# Fitting a helical minibinder to a phage head morphogenesis protein

The target is a phage head morphogenesis domain-containing protein from Mycolicibacterium sphagni: MVYAAVFRREQTREDGALAIAGLINRSNAEGVGLADVFVARQLEELSGQPVPSVGLLPVDDSERLLKAAHTVLDDPDPTSRLERLAGNEPLETAQQAVSEALVRQQRRIERRTGKYVGWVRQMNANACQRCVNWAQDGRVWPANYRMPTHKGCNCVERIVISEKRPKPVRQKGKQNERTD

The starting minibinder has 73 residues: NIKEKIKKENKEIKAKVKEAKKELKKAEKEVKKSGDDDDKDEKEAALIFSYIKYLKIIYEYFKIYVLAKLFFS

Predicted structure:
Amino acid sequence: MVYAAVFRREQTREDGALAIAGLINRSNAEGVGLADVFVARQLEELSGQPVPSVGLLPVDDSERLLKAAHTVLDDPDPTSRLERLAGNEPLETAQQAVSEALVRQQRRIERRTGKYVGWVRQMNANACQRCVNWAQDGRVWPANYRMPTHKGCNCVERIVISEKRPKPVRQKGKQNERTD
Amino acid sequence: NIKEKIKKENKEIKAKVKEAKKELKKAEKEVKKSGDDDDKDEKEAALIFSYIKYLKIIYEYFKIYVLAKLFFS
């Protein structure tokens, strides 16, 4: 009696963890596709010419996500843990996919036009001084450089096409260079 | 008009997230209330289904949020 009840509960939790992980993995794959199309549409609007998506392939993260799902179910506050997981995964996945798409689209745009794909930091009206400093007065950043963020940051990468190659960012160097 | 449609959808999904969280908290109370009694397995299964339902709804919210962030700010 007790052993059967414990076994059923363990099986239900395993099935639950698998369902959670599968849902997030499939949702991340959808996010990759949306990011790919979004980048292509932005570049098409900016260039005035057709830009097909690059055909990004989603990563199968099922093992990592299953471990994370078990951590959620075992947490003293599973609801709070689930919210953090659900919030972090789609945002991180979308940002990574945008970056990869930009790098791959950059090669196509450069060959066709001789111009360069980059981004500027788009801030809201209430951006903190750190984000203002990171923007370096509207500097155009290279496509292969991810925008620095902090807790509570609402900035986004605004895609641009530039006549000049964006200045490379030093390896392990500061993201903000002096502009004076 | 696309901005108004996204704004309306964002408001609607926020309401769904709020209601789903209430349902999840209710399911958590039911498991806590049952303690170690005989219906704990059933309450635990209901709680796990509530987590999955909540996740589906908040993931739709974050997809709308991500799209809005990519398009409008």
């Amino acid at each position: 009696m007790v052993y059967a009840a414990v076994f059923r509960r363990e099986q239900t939790r395993e099935d639950g963890a698998l369902a959670i992980a599968g849902l997030i993995n499939r949702s991340n794959a959808e996010g990759v596709g949306l990011a790919d199309v979004f980048v292509a549409r932005q570049l098409e609007e900016l260039s005035g010419q057709p830009v097909p998506s690059v055909g990004l392939l989603p990563v199968d993260d099922s093992e990592r996500l299953l471990k994370a799902a078990h951590t959620v179910l075992d947490d003293p506050d599973p609801t709070s843990r689930l919210e953090r997981l659900a919030g972090n995964e789609p945002l991180e996945t979308a940002q990574q996919a945008v970056s990869e798409a930009l790098v791959r689209q950059q090669r196509r745009i450069e060959r066709r036009t001789g111009k360069y794909v980059g981004w500027v930091r788009q801030m809201n009206a209430n951006a903190c001084q750190r984000c203002v400093n990171w923007a370096q007065d509207g500097r155009v950043w290279p496509a292969n450089y991810r925008m620095p963020t902090h807790k509570g940051c609402n900035c986004v990468e605004r895609i641009v096409i530039s006549e000049k190659r964006p200045k490379p960012v030093r390896q392990k160097g500061k993201q903000n260079e002096r502009t004076d | 008009n696309i901005k108004e449609k996204i704004k309306k959808e964002n408001k609607e999904i926020k309401a769904k997230v709020k209601e789903a969280k209430k349902e999840l908290k209710k399911a958590e109370k039911e498991v806590k209330k049952s303690g170690d009694d005989d219906d704990k397995d059933e309450k635990e299964a209901a709680l796990i289904f509530s987590y999955i339902k909540y996740l589906k709804i908040i993931y739709e919210y974050f997809k709308i949020y991500v799209l809005a962030k990519l398009f409008f700010s």

The target site is mostly helical. It runs from a basic patch (R8, R9, R13), through a hydrophobic middle (I20, L23, I24, L82, A86), to a nonpolar surface around L34, F38 and L91. The binder lays its second helix along this stretch, while its first helix meets a polar edge at target T79 and E83. All structures and binding outcomes here come from computation, and none is measured.

## 1. D41->A

With D41->A, predicted binding is essentially unchanged. The aspartate forms a salt bridge with target R8, whereas alanine makes no consistent contact, so that bridge appears dispensable. The starting design remains the current lead.

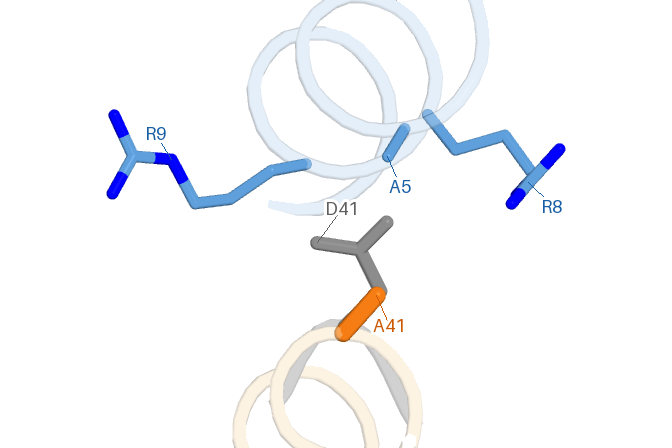
D41->A near target A5, R8 and R9, with the old side chain gray, the new one orange and target residues blue. In every panel, a dashed line is a polar contact in that particular model; the description keeps to bonds found in a majority of the models.

## 2. K21->R, E44->R, I52->M

Combining K21->R, E44->R and I52->M reduces predicted binding. In the current lead, these positions pair with target E83, pair with R13 and touch A19, respectively. An arginine facing the basic patch could be repelled, but the candidate cannot be placed reliably on the target, so the cause stays open.

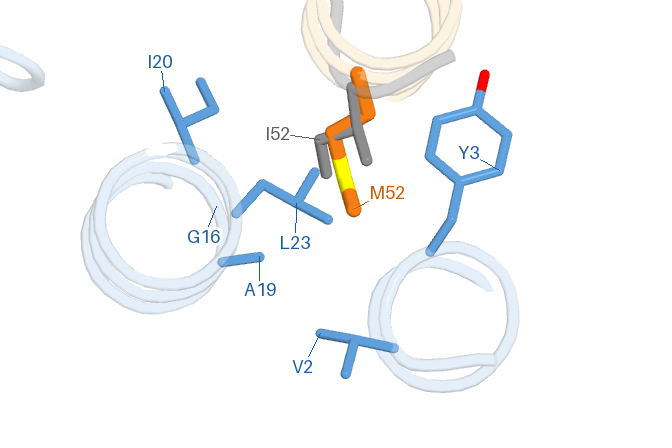
I52->M beside target A19, I20 and L23.

## 3. D41->E, L55->M, I58->V, K63->F

The candidate carrying D41->E, L55->M, I58->V and K63->F is less likely to bind, by the model. It alters two side chains facing the hydrophobic middle and removes the lysine that pairs with target E30, while keeping an acid near target R8. No trustworthy arrangement of the complex emerges to show which change matters.

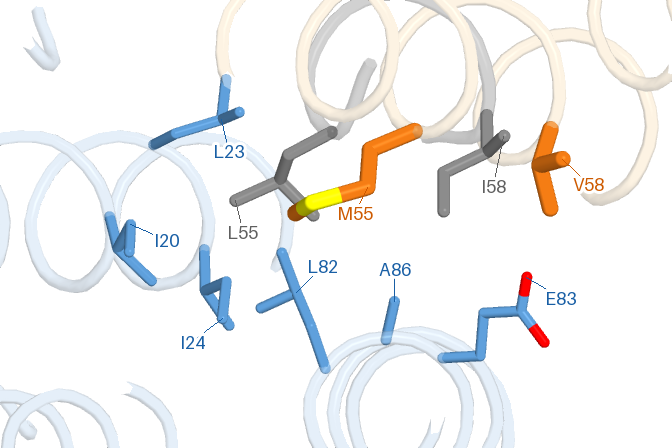
L55->M and I58->V among target I20, L23, L82 and A86.

## 4. Y51->K

Y51->K leaves predicted binding about the same and is not kept. Lysine's long hydrocarbon stem can stand in for the ring against target L73, P78 and L82, and the residue adds a hydrogen bond to the L73 backbone. Contacts lost elsewhere, with target T79 and R8, may offset that gain.

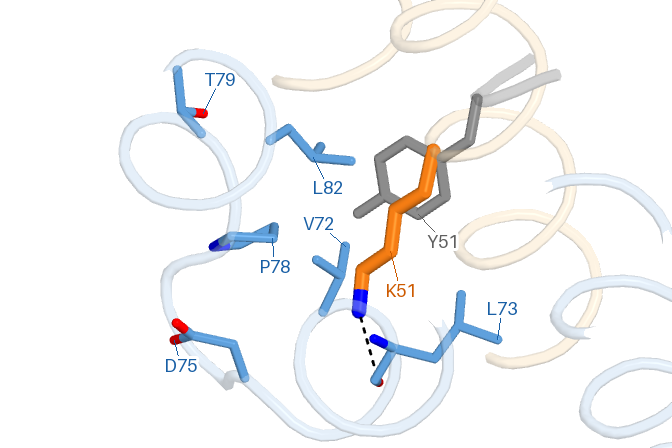
Y51->K next to target L73, P78 and L82.

## 5. Y54->K, V66->L, F71->I

After Y54->K, V66->L and F71->I, predicted binding is reduced. The original residues touch target E83, L91 and F38, respectively, with the tyrosine also making a hydrogen bond. The new complex is too uncertain for its contacts to explain the result.

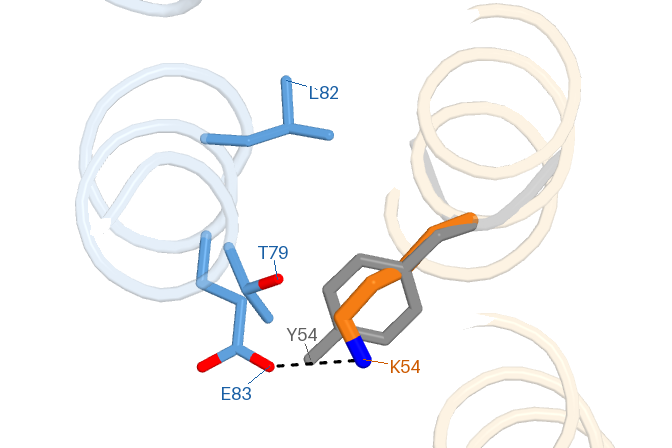
Y54->K near target T79, L82 and E83.

## 6. K25->R, E44->Y

Together, K25->R and E44->Y improve predicted binding, and this candidate becomes the current lead. Arginine keeps the contact with target T79 and adds a salt bridge to D77 and a hydrogen bond to S80. Tyrosine gives up a salt bridge to target R13 but lies across R9, T12 and R13, as aromatic rings often do with arginines. Either edit could supply the benefit.

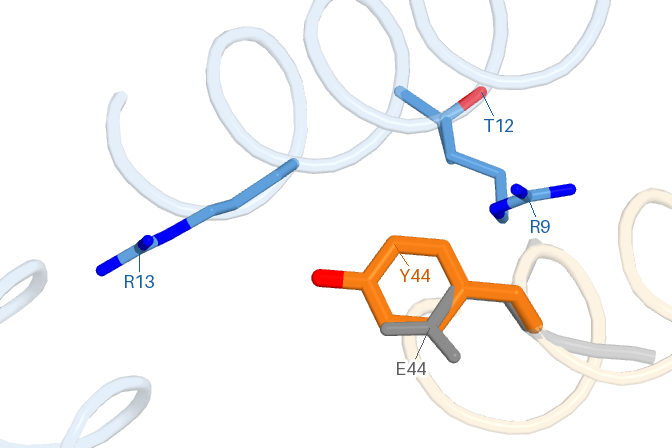
E44->Y against target R9, T12 and R13.

## 7. L24->S

L24->S makes the design more likely to bind, by the model, and is carried forward. Both side chains touch target T79, and binder Y54 now reaches that threonine too. A small polar residue may let the binder settle more comfortably against this polar edge.

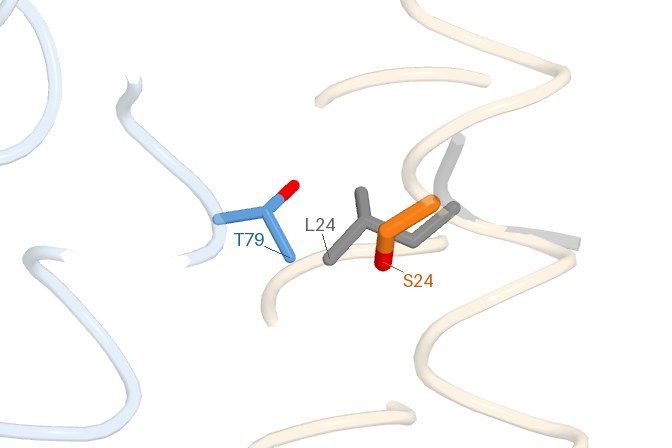
L24->S beside target T79.

## 8. S24->L, A45->Q

Pairing S24->L with A45->Q reduces predicted binding. Glutamine makes fuller contact with target T12 than alanine does, but binder R25 and E28 lose hydrogen bonds to target S80 and the T79 backbone. Binder Y54 also leaves T79. Given candidate 7, the restored leucine is a plausible cause, though glutamine may contribute.

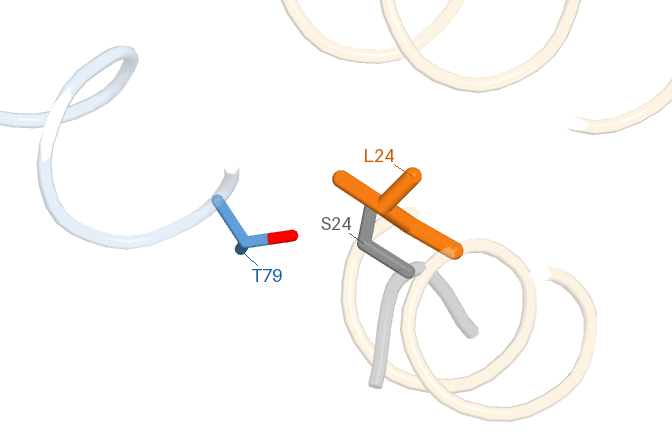
S24->L facing target T79.

## 9. Y59->L

Predicted binding is improved by Y59->L, which joins the current lead. Leucine retains target I24, S27 and A86 and picks up L23, while giving up P90 and a hydrogen bond to the A86 backbone. A compact aliphatic side chain seems to fit the hydrophobic middle well enough to outweigh those losses.

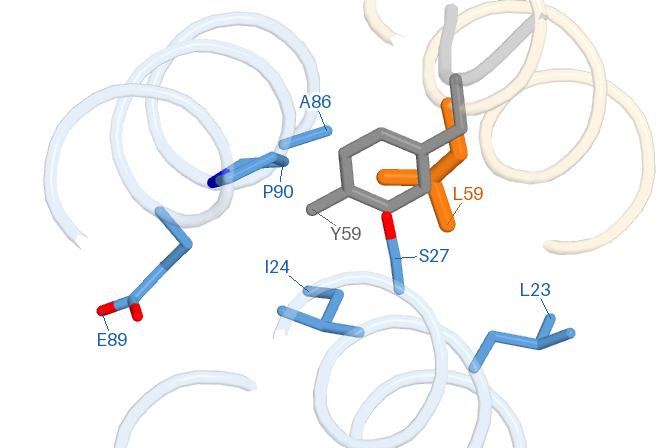
Y59->L among target L23, I24, S27, A86 and P90.

## 10. Y54->W

By the model, Y54->W makes binding less likely. Tryptophan adds target L82 to the contacts with T79 and E83, but the hydrogen bond to E83 disappears, and binder I58 loses touch with that glutamate. The bulkier ring may disturb the local fit.

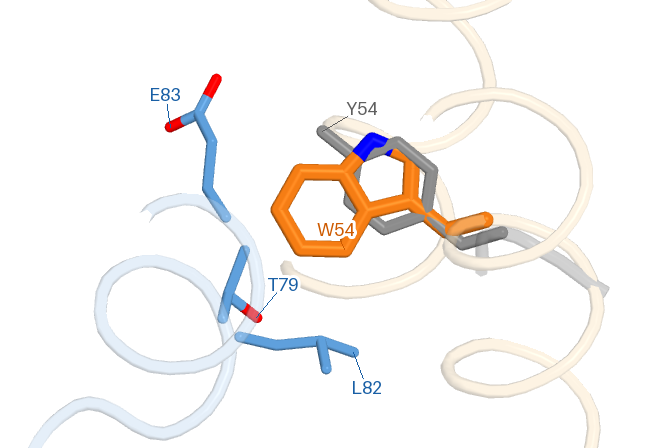
Y54->W beside target T79, L82 and E83.

## 11. D41->K, Y44->S

D41->K plus Y44->S gives reduced predicted binding. Lysine only grazes target R9, where aspartate pairs with both R8 and R9, and serine loses the ring's contacts with R9, T12 and R13. Binder D38 loses its salt bridge as well. Since candidate 1 tolerates removing the aspartate, the added positive charge or the missing ring is the likelier problem.

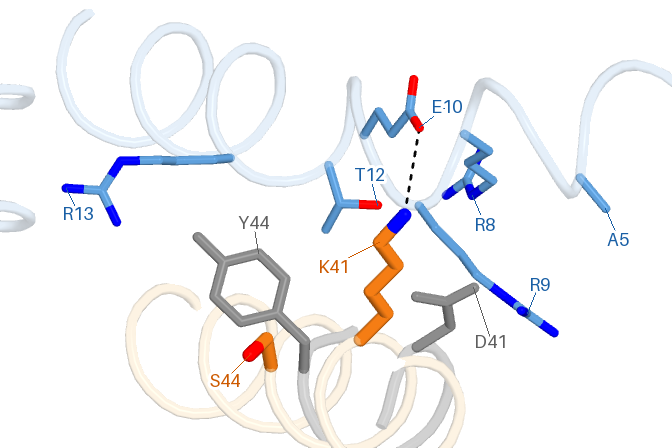
D41->K and Y44->S near target R8, R9, T12 and R13.

## 12. F62->T, L67->I, L70->M

With F62->T, L67->I and L70->M, predicted binding is improved, and all three are kept. Threonine donates a hydrogen bond to the backbone of target A86 and touches G87 and P90. Isoleucine holds on to target L34, and methionine extends beyond F38 to A35 and A94. Binder Y65 and V66 also meet target L91. Broader coverage of this end may explain the gain, though no edit is isolated.

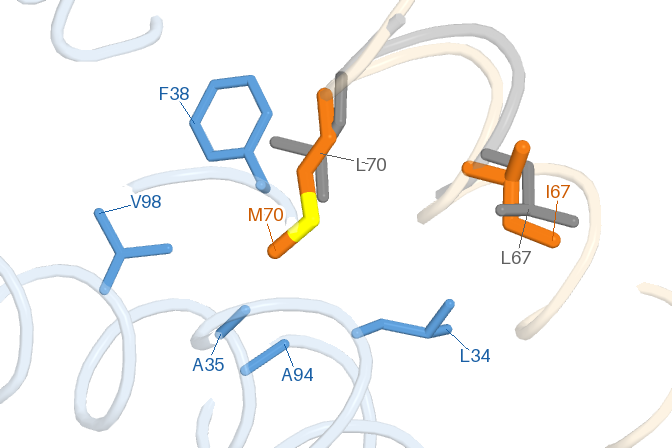
L70->M and L67->I against target L34, A35, F38 and A94.

## 13. D38->E, D41->A, V66->I, M70->Y

The combination of D38->E, D41->A, V66->I and M70->Y is more likely to bind, by the model, and becomes the current lead. The longer glutamate reaches target R8 for a salt bridge, while alanine surrenders the bridges at position 41 and rests against target R9. At the other end, isoleucine adds target P90 to L91, and tyrosine keeps F38 while trading A35 and A94 for V98 and V156. The benefit could come from either end.

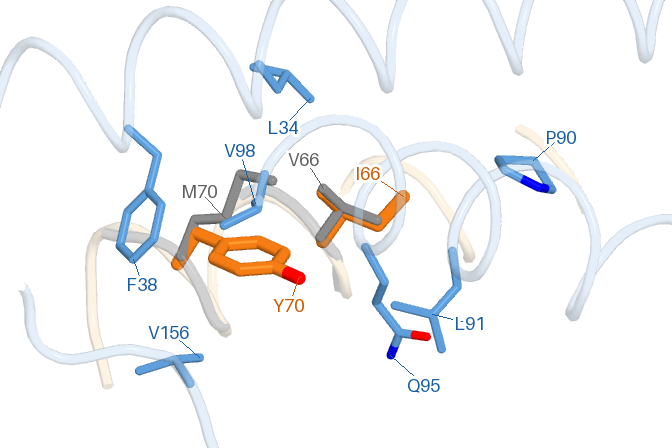
M70->Y and V66->I among target F38, P90, L91, V98 and V156.

## 14. L55->K

L55->K sharply reduces predicted binding. Lysine touches the same target residues as leucine (I20, L23, I24 and L82) and even adds A86, but none can balance its charge. The likely cost is burying an ammonium group away from water, so similar contacts can hide very different chemistry.

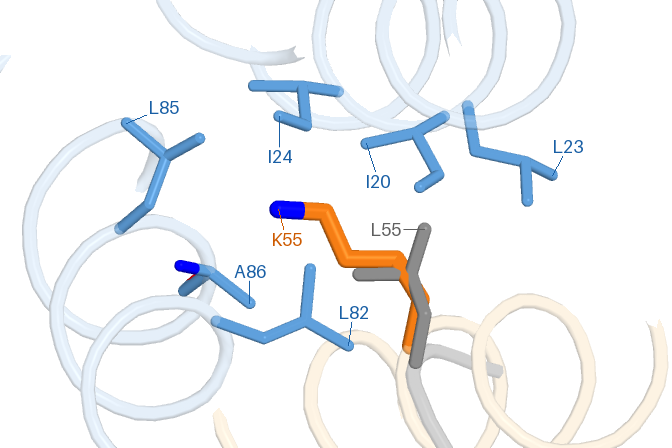
L55->K surrounded by target I20, L23, I24, L82 and A86.

## 15. E38->L, K40->E, L59->K

Making E38->L, K40->E and L59->K leaves the design less likely to bind, by the model. The new glutamate pairs with target R9, but leucine forfeits the bridge to R8. Lysine abandons target L23, I24 and A86 for R26 and E30, and binder K63 loses its own bridge to E30. Swapping ion pairs probably does little to repay the lost hydrophobic contact.

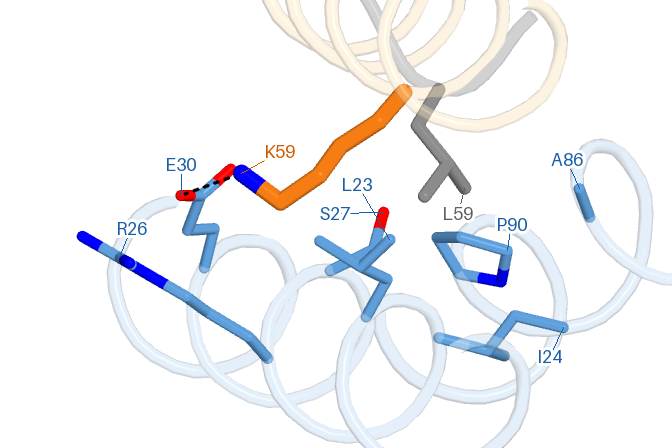
L59->K near target L23, I24, R26, S27 and E30.

## 16. Y54->F

Predicted binding is effectively unchanged by Y54->F, so the current lead keeps tyrosine. Phenylalanine still lies against target T79 and E83, without the hydrogen bond. That bond therefore looks optional, which points to size or shape as tryptophan's problem in candidate 10.

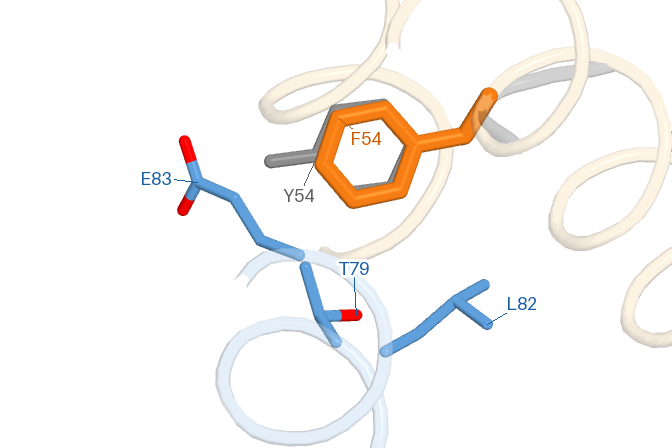
Y54->F alongside target T79, L82 and E83.

## 17. I66->M

The I66->M candidate is about as likely to bind, by the model, and is not adopted. Methionine keeps target P90 and L91 and adds G31 and L34, but binder T62 loses its hydrogen bond to target A86 and its contact with G87. These changes may cancel.

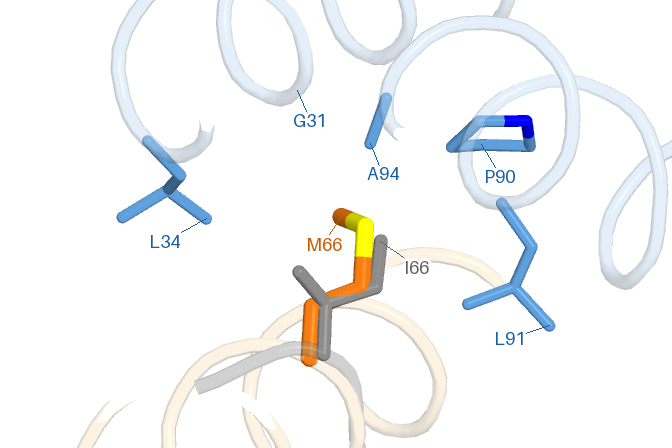
I66->M among target G31, L34, P90 and L91.

## 18. K21->E, Y54->H

K21->E with Y54->H makes no appreciable difference to predicted binding, and neither is kept. Glutamate replaces a salt bridge to target E83 with a nearby like charge, while histidine preserves a hydrogen bond to E83. Both positions lose target T79. This edge seems forgiving, perhaps because water screens the repulsion.

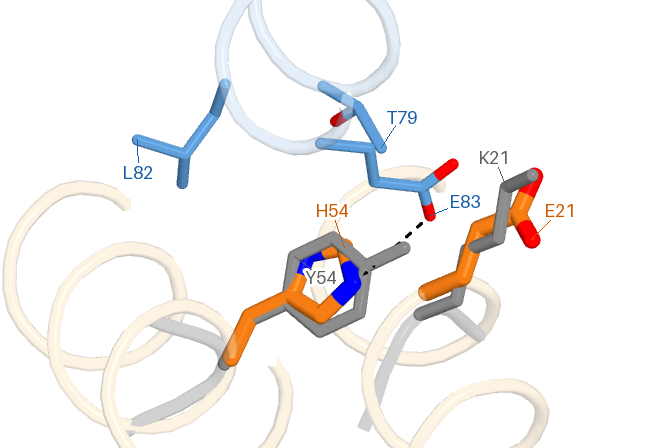
Y54->H and K21->E near target T79, L82 and E83.

## The final design and what the target wants

Candidate 13 is the best overall, with predicted binding greatly improved over the start. It carries L24->S, K25->R, D38->E, D41->A, E44->Y, Y59->L, F62->T, V66->I, L67->I and L70->Y.

Its sequence is: NIKEKIKKENKEIKAKVKEAKKESRKAEKEVKKSGDDEDKAEKYAALIFSYIKYLKIILEYTKIYIIAKYFFS

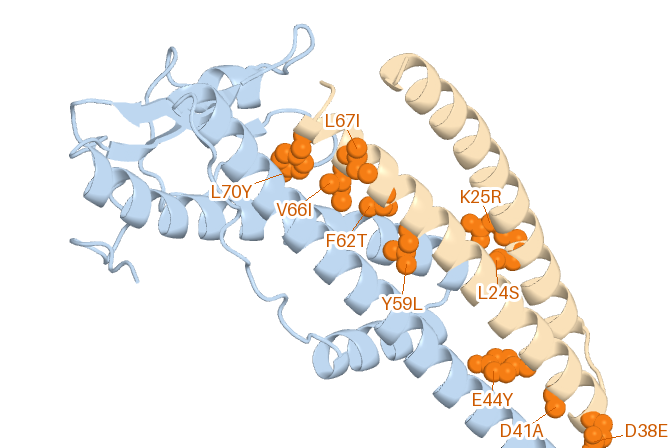
The final complex, with the target pale blue, the binder pale orange and side chains that differ from the start as orange spheres.

The predictions favor a long helix with leucines at binder positions 55 and 59 against the hydrophobic middle. Toward the nonpolar end, they favor binder T62 for a backbone hydrogen bond, followed by hydrophobic or aromatic side chains at 66, 67 and 70, although these gains come from grouped edits. Isoleucine and methionine serve about equally at 66.

At the basic patch, the favored combination is an acid at binder position 38 and tyrosine at 44, with alanine sufficient at 41. At the polar edge, it is a small serine at 24, arginine at 25 and a single ring at 54.

Above all, the predictions argue against burying lysine at binder position 55. They also disfavor tryptophan at 54 and, less certainly because other edits accompany them, lysine at 59 and added positive charge at 41 or 44.